Client: What is the starting design, and how does it sit on its target?

Consultant: It is a nanobody against a CoA-binding domain-containing protein from Bacteroidota. The structures and effects I describe are computed, not measured, so real binding may differ.

Client: The target sequence is: MKRTLIIGASVNPSRYANIAANKLVAFGHQILLLGLKKGTLLGETIQTEKVNWENVDTVTLYINPTRQPEYYDYIISLNPKRVIFNPGTENAEFQSILLSKNIIPVEACTLVMLVTGQY

The starting nanobody is: QVQLQESGGGLVQPGGSLRLSCAASGTDYIFYYMGWYRQAPGKERELVASILYNGRTKYAESVEGRFTISRDNVKNTLYLQMNSLKPEDTAMYYCRDEILESWGQGTQVTVSS

Folding the sequences together gives this model.
Amino acid sequence: MKRTLIIGASVNPSRYANIAANKLVAFGHQILLLGLKKGTLLGETIQTEKVNWENVDTVTLYINPTRQPEYYDYIISLNPKRVIFNPGTENAEFQSILLSKNIIPVEACTLVMLVTGQY
Amino acid sequence: QVQLQESGGGLVQPGGSLRLSCAASGTDYIFYYMGWYRQAPGKERELVASILYNGRTKYAESVEGRFTISRDNVKNTLYLQMNSLKPEDTAMYYCRDEILESWGQGTQVTVSS
């Protein structure tokens, strides 16, 4: 079980972040949700403010690189083991910062990792 | 919500070739992890080939070297090029989205002399 924060969470079932939330729970992972609009997904509240959660194993990014800088300090403060950069979210600057803090940047599709057993 | 439609099946002689297509309909659909499966009469549905968003492919041993999976992201279409066809390739062929677990309706391939 890997406690996972989804940044870019959405109640819209057509969004890959929504599909990822569903798959994470189906594979037995706890989810934490941060997005632009408040809502409820899989019994969890989508927060619109940066909550200081404990014991976050993984952060998975569903926000483009231009929106990522406001999250740098927040994500580092959570001290996750890894941060997943889904396709279209790759950010060399942030990956370099994460490495300097001993946080593993992963360029991969969360959904593919889950269905292939690599999560 | 995604609808997958196969085409390109038919009757072909041993040694012949066919190219199957799988068209996806739906808004902003992305082929992250796709597969071609087949089901012969009286057998279980089996994976034939798969392709990941980064281009990595896998093939069943029975088709390796003869079949090629590919995709066209502009046309939102998955392909299976089948060469050197054998009677044992006779089956209903299906495309599947491995993430959404969605199946197409199938297209029949029959290889006989």

Consultant: Numbering runs sequentially along each chain, not by an antibody scheme. In the binder's CDR1, Tyr32 rests against target Tyr16, Pro87 and Cys109, and Tyr33 against target Val115 and Thr116. In CDR2, Leu52 and Tyr53 meet target Val112, with Tyr53 also reaching Pro87 and Cys109. In CDR3, Ile99 lies on the target helix bearing Leu111, Val112 and Val115, while Glu101 pairs with target Lys23. Each mutant is compared with the best design so far, the reference.

Client: Binder Leu100, in CDR3, only grazes target Ile19. With p.Leu100Phe, would the complex be more or less stable?

Consultant: Much less stable, by prediction. The model cannot place this mutant with confidence. A rigid ring may disturb the loop, though such a light original contact explains little.

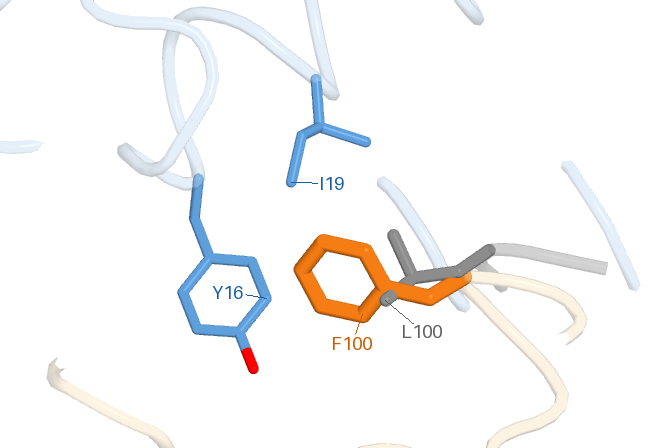
Binder p.Leu100Phe near target Tyr16 and Ile19, with the old side chain gray, the new one orange and target residues blue. Only one of the repeated predictions is pictured each time, with dashes for its possible hydrogen bonds; some don't hold up in repeat predictions, and the text doesn't count them.

Client: Binder Arg56, in CDR2, has no lasting contact with the target. Does the p.Arg56Lys mutant bind less or more avidly than the reference?

Consultant: More avidly, the model predicts, so it becomes the reference. Lysine keeps the positive charge and also stays clear of the target, so the contacts do not explain the gain.

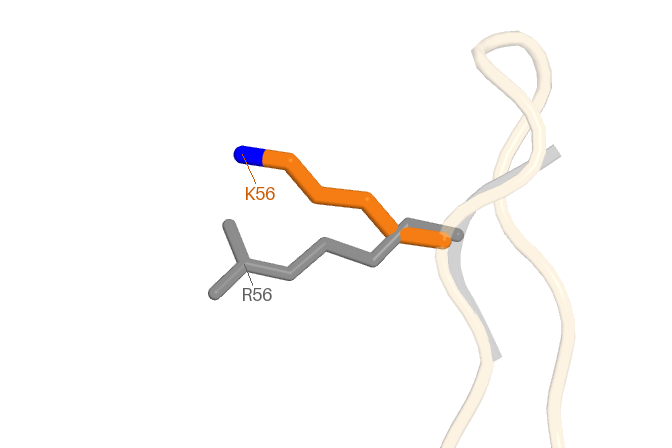
Binder p.Arg56Lys, with no target residue close enough to draw.

Client: Binder Tyr29, in CDR1, brushes target Tyr16. Does p.Tyr29Phe weaken or strengthen the grip?

Consultant: It is predicted to weaken it. Phenylalanine brushes Tyr16 too. The missing hydroxyl may matter, but no lost contact accounts for the drop.

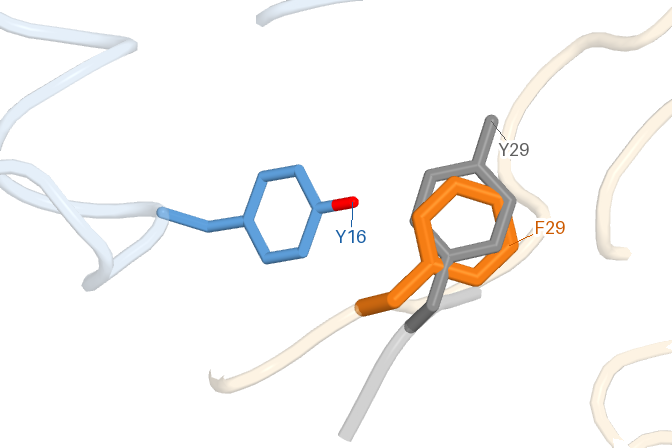
Binder p.Tyr29Phe beside target Tyr16.

Client: Binder Glu98, in CDR3, just reaches target Val115. Does the p.Glu98Pro mutant hold on as well as the reference?

Consultant: No, it is expected to hold less well. Proline skims target Lys23 and Val115, but binder Ile99 loses its packing against target Val112, as does binder Ile30 against target Tyr16. Proline's constrained backbone probably shifts the loop and the binder's seating.

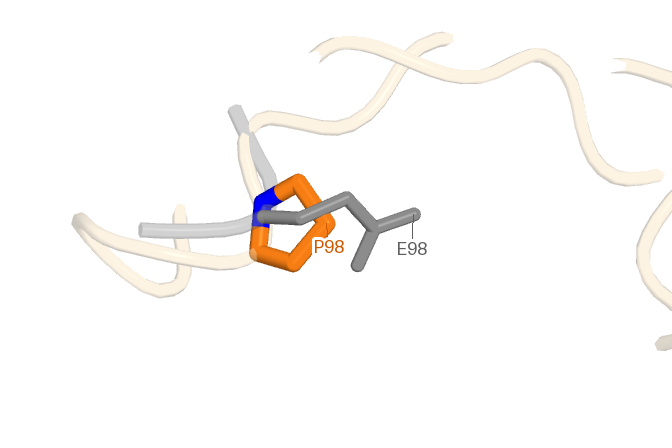
Binder p.Glu98Pro, with no target residue within drawing range.

Client: Binder Ile99 nestles against target Leu111, Val112 and Val115, and its backbone hydrogen-bonds to target Lys23. What would p.Ile99Tyr do to stability?

Consultant: The predicted complex is far less stable, with no reliable binding position. Tyrosine's long, flat side chain probably fits this hydrophobic patch poorly.

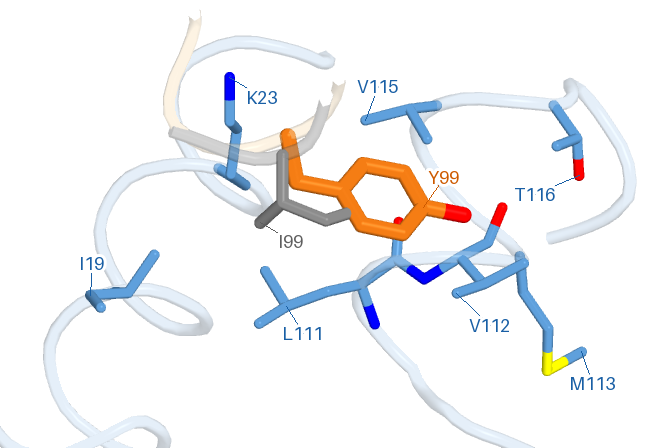
Binder p.Ile99Tyr, laid onto the earlier design's pose, among target residues including Lys23, Leu111, Val112 and Val115.

Client: At that same patch, does p.Ile99Leu bind less or more avidly?

Consultant: Far less avidly, in the prediction, and again the placement is uncertain. Leucine matches isoleucine in size and greasiness but branches one carbon further out, which suggests that shape matters here.

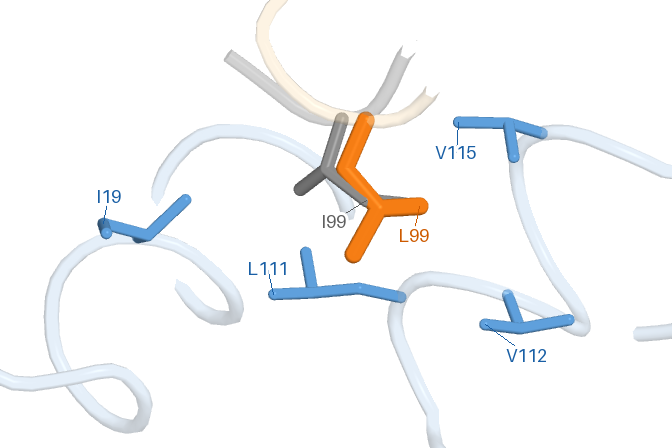
Binder p.Ile99Leu with target Ile19, Leu111, Val112 and Val115.

Client: Binder Tyr53 lies against target Pro87, Cys109 and Val112 and hydrogen-bonds to the Cys109 backbone. Does p.Tyr53Leu weaken or strengthen the grip?

Consultant: It greatly weakens the predicted grip, and no trustworthy arrangement emerges. Leucine is hydrophobic, but it lacks the broad ring and hydroxyl that probably secure this position.

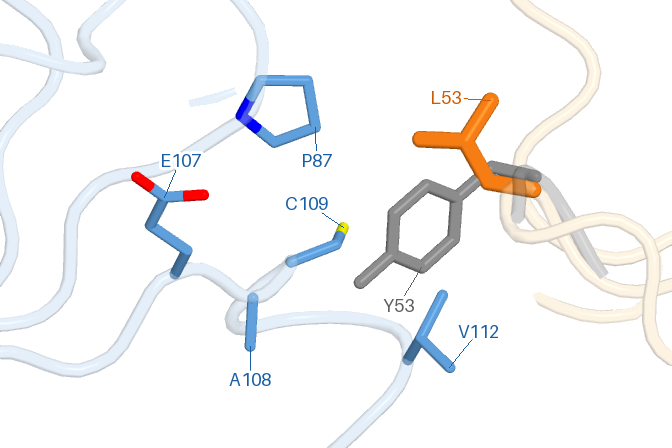
Binder p.Tyr53Leu facing target Pro87, Glu107, Ala108, Cys109 and Val112.

Client: With p.Tyr53Asn replacing that same ring, does the binder still hold on as well?

Consultant: No, the modelled hold is much poorer. Asparagine only grazes target Pro87, Cys109 and Val112, the hydrogen bond is gone, and binder Ile30 stops packing against target Tyr16. The amide seems too short to replace tyrosine.

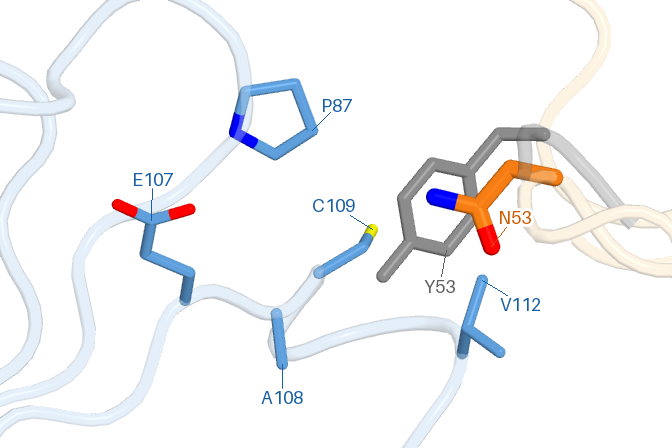
Binder p.Tyr53Asn near target Pro87, Glu107, Ala108, Cys109 and Val112.

Client: Binder Glu101 forms a salt bridge with target Lys23. Would p.Glu101Asp make the complex more or less stable?

Consultant: Less stable, as computed. Aspartate makes no persistent contact with the target. It keeps the charge but is one carbon shorter, probably too short to reach the lysine.

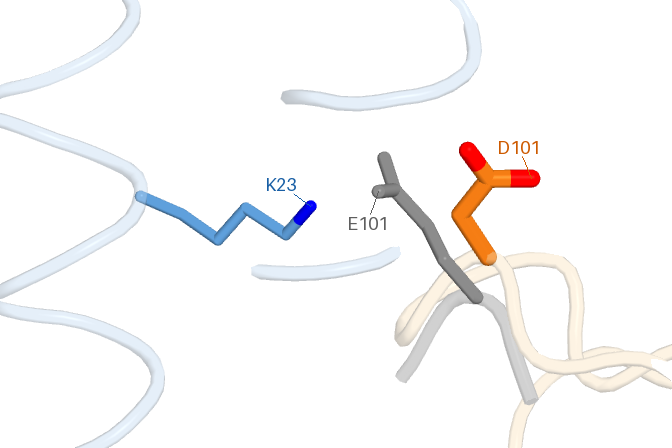
Binder p.Glu101Asp and target Lys23.

Client: And if p.Glu101Tyr replaces that salt-bridging residue, is binding less or more avid?

Consultant: Less avid, the model predicts. Tyrosine brushes target Lys23, Phe27 and Val115, but these light contacts apparently do not repay the lost charge pair.

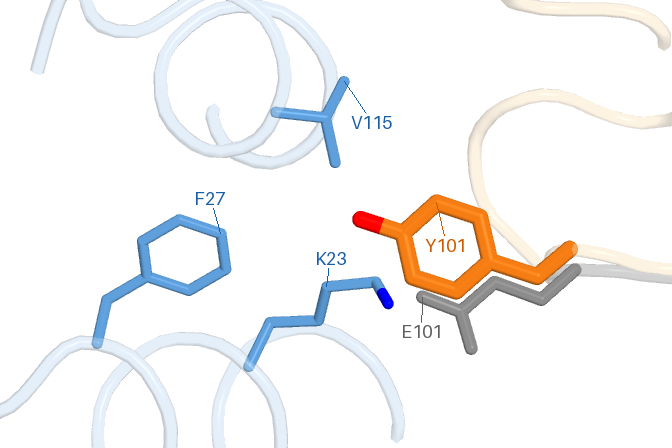
Binder p.Glu101Tyr with target Lys23, Phe27 and Val115.

Client: Back at binder Tyr53, with its packing and its bond to target Cys109, does p.Tyr53Asp weaken or strengthen the grip?

Consultant: It is expected to weaken it. Aspartate skims target Cys109 and Val112 without the hydrogen bond, and binder Ile30 again loses its packing against target Tyr16. A small charged group probably covers this nonpolar surface badly. Why it suffers less than asparagine is unclear.

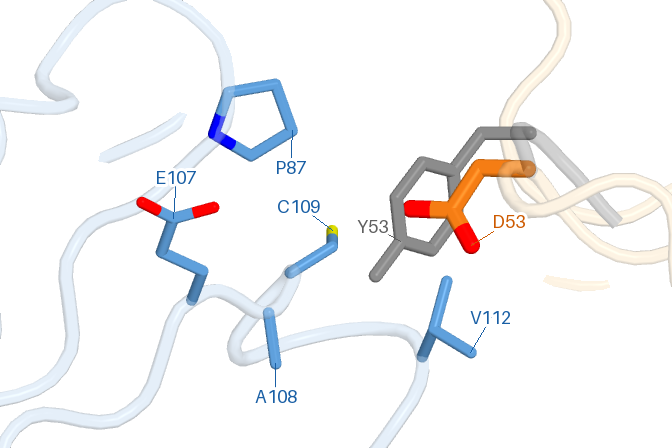
Binder p.Tyr53Asp facing target Pro87, Glu107, Ala108, Cys109 and Val112.

Client: In the reference, binder Ile30 in CDR1 leans on target Tyr16 and hydrogen-bonds to it through the backbone. Does the p.Ile30Lys mutant hold on as well?

Consultant: Yes, and even better by prediction, so the reference now carries Lys30 and Lys56. Both interactions with Tyr16 survive, and binder Tyr53 gains packing against target Ala108. Lysine's carbon chain may rest on the ring while its charged tip stays in water.

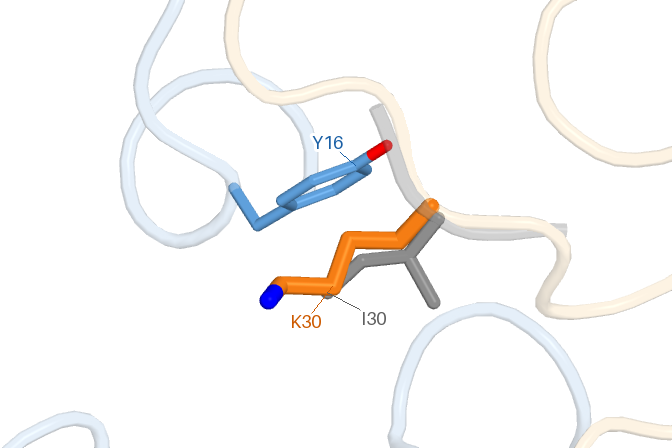
Binder p.Ile30Lys beside target Tyr16.

Client: Binder Tyr32 sits against target Tyr16, Pro87 and Cys109. With p.Tyr32Trp, would the complex be more or less stable?

Consultant: Far less stable, according to the model. Tryptophan keeps those contacts and adds a hydrogen bond to Tyr16, but binder Lys30 no longer packs against that residue. The larger ring may crowd its neighbour, so an extra bond need not mean a better fit.

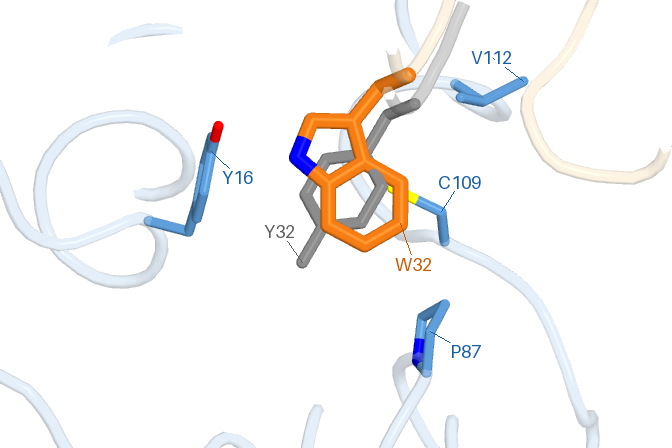
Binder p.Tyr32Trp with target Tyr16, Pro87, Cys109 and Val112.

Client: Binder Asp28, in CDR1, lightly touches target Tyr16. Does the p.Asp28Glu mutant bind less or more avidly?

Consultant: About equally avidly, in the prediction, and the reference stays. Glutamate touches Tyr16 just as lightly, while binder Tyr53 loses its packing against target Ala108. This peripheral position seems to accept either acid.

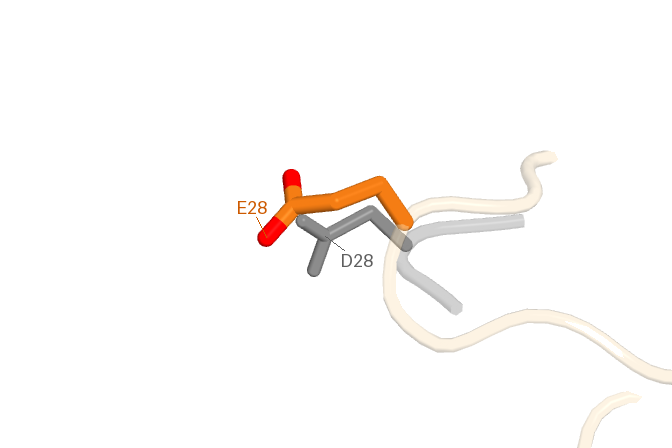
Binder p.Asp28Glu, with no target residue near enough to show.

Client: In the reference, binder Tyr53 covers target Pro87, Ala108, Cys109 and Val112 and keeps its hydrogen bond. What does p.Tyr53Ser do to the grip?

Consultant: It is predicted to weaken it sharply, leaving no dependable pose. Serine has a hydroxyl, but probably needs the ring's reach and surface to make use of it.

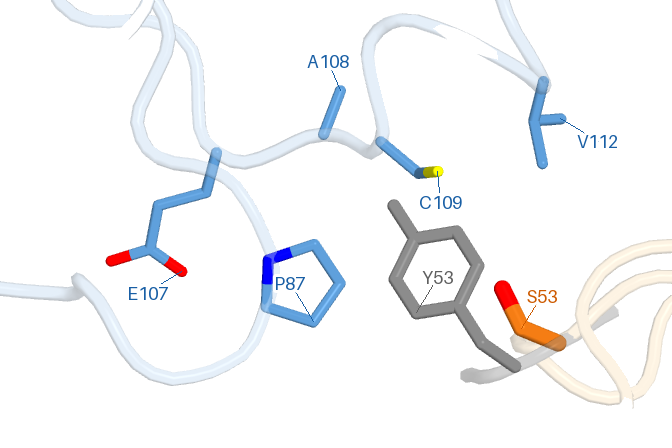
Binder p.Tyr53Ser near target Pro87, Glu107, Ala108, Cys109 and Val112.

Client: Binder Ile99 still rests on target Leu111, Val112 and Val115. Does the p.Ile99Met mutant hold on as well?

Consultant: No, it is expected to hold far less well, and the model cannot settle where it sits. Like tyrosine and leucine, methionine lacks isoleucine's branch next to the backbone, which may both fit the patch and steady the loop.

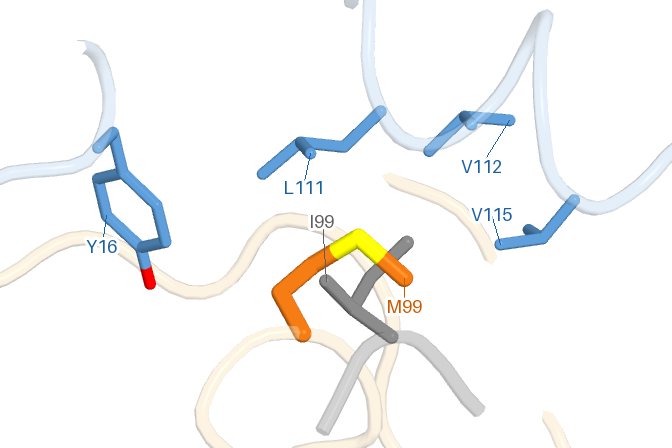
Binder p.Ile99Met with target Tyr16, Leu111, Val112 and Val115.

Client: Binder Tyr33 lies against target Val115 and Thr116. Would p.Tyr33Phe make the complex more or less stable?

Consultant: About equally stable, as modelled, so the change is not kept. Phenylalanine preserves both contacts, suggesting that the ring does the work and the hydroxyl is dispensable.

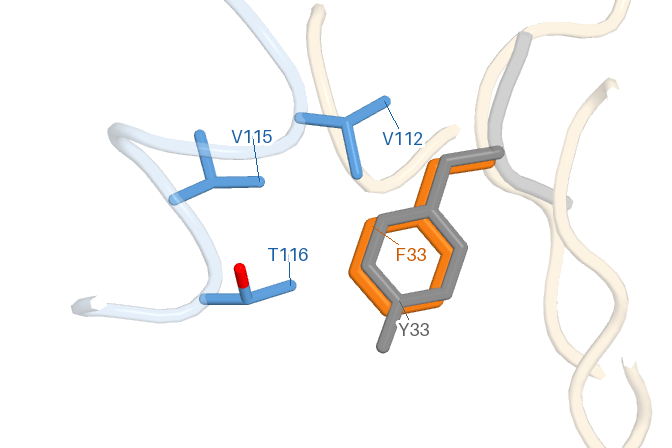
Binder p.Tyr33Phe beside target Val112, Val115 and Thr116.

Client: Returning to binder Tyr29 and its light touch on target Tyr16, does p.Tyr29Trp bind less or more avidly?

Consultant: More avidly, the model predicts, and Trp29 joins the reference. It still only grazes Tyr16. Binder Leu52 regains packing against target Val112, while binder Tyr53 gives up target Ala108. Tryptophan and tyrosine both offer a polar group that phenylalanine lacks, but the contacts do not establish the cause.

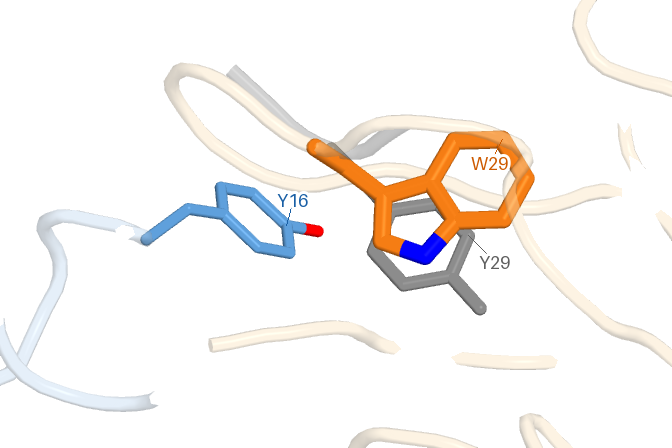
Binder p.Tyr29Trp next to target Tyr16.

Client: Binder Gly55, in CDR2, makes no consistent contact with the target. Does p.Gly55Asp weaken or strengthen the grip?

Consultant: It greatly weakens the predicted grip. Aspartate does not engage the target either, and binder Tyr53 even regains target Ala108, so the contacts give no explanation. The loop may need a backbone bend that glycine adopts most easily.

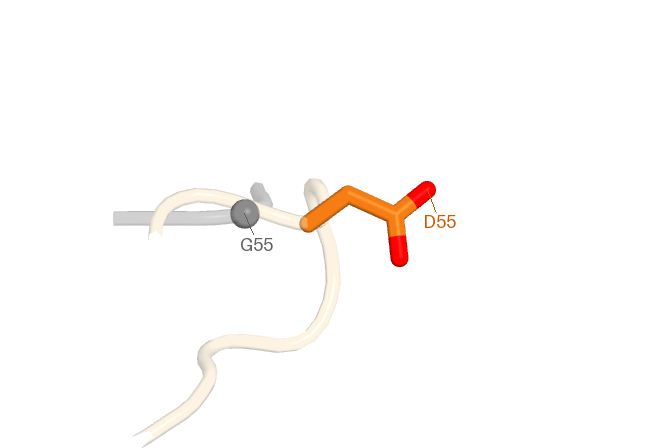
Binder p.Gly55Asp, with no target residue close enough to appear.

Client: Which design comes out best overall?

Consultant: The one carrying p.Tyr29Trp, p.Ile30Lys and p.Arg56Lys. It is predicted to bind far better than the start, with a confidently modelled interface.

Its sequence is: QVQLQESGGGLVQPGGSLRLSCAASGTDWKFYYMGWYRQAPGKERELVASILYNGKTKYAESVEGRFTISRDNVKNTLYLQMNSLKPEDTAMYYCRDEILESWGQGTQVTVSS

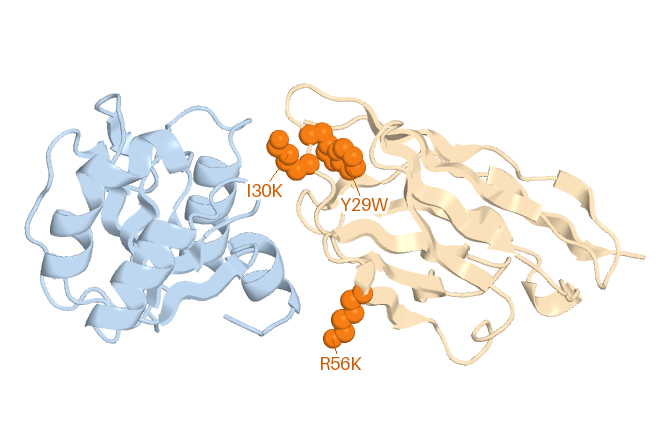
The whole final complex, with the target pale blue, the binder pale orange and side chains that differ from the start as orange spheres.

Client: So what does this target want from a binder?

Consultant: The predictions favor closely fitted side chains on its largely hydrophobic surface. Binder position 99 prefers isoleucine against target Leu111, Val112 and Val115. Position 53 prefers tyrosine, covering target Pro87, Cys109 and Val112 and bonding to the Cys109 backbone, with binder Leu52 alongside. Position 32 favors tyrosine over tryptophan against target Tyr16, while position 33 takes tyrosine or phenylalanine against target Val115 and Thr116. Position 101 needs glutamate's charge and length to meet target Lys23.

The predicted gains lie around that core: lysine at binder position 30, resting on target Tyr16, tryptophan at 29 and lysine at 56. The predictions argue against reshaping Ile99, shrinking Tyr53, enlarging Tyr32 or losing the salt bridge. They also disfavor phenylalanine at 29 or 100, proline at 98 and aspartate at 55, so a binder residue with little target contact is not necessarily free to change.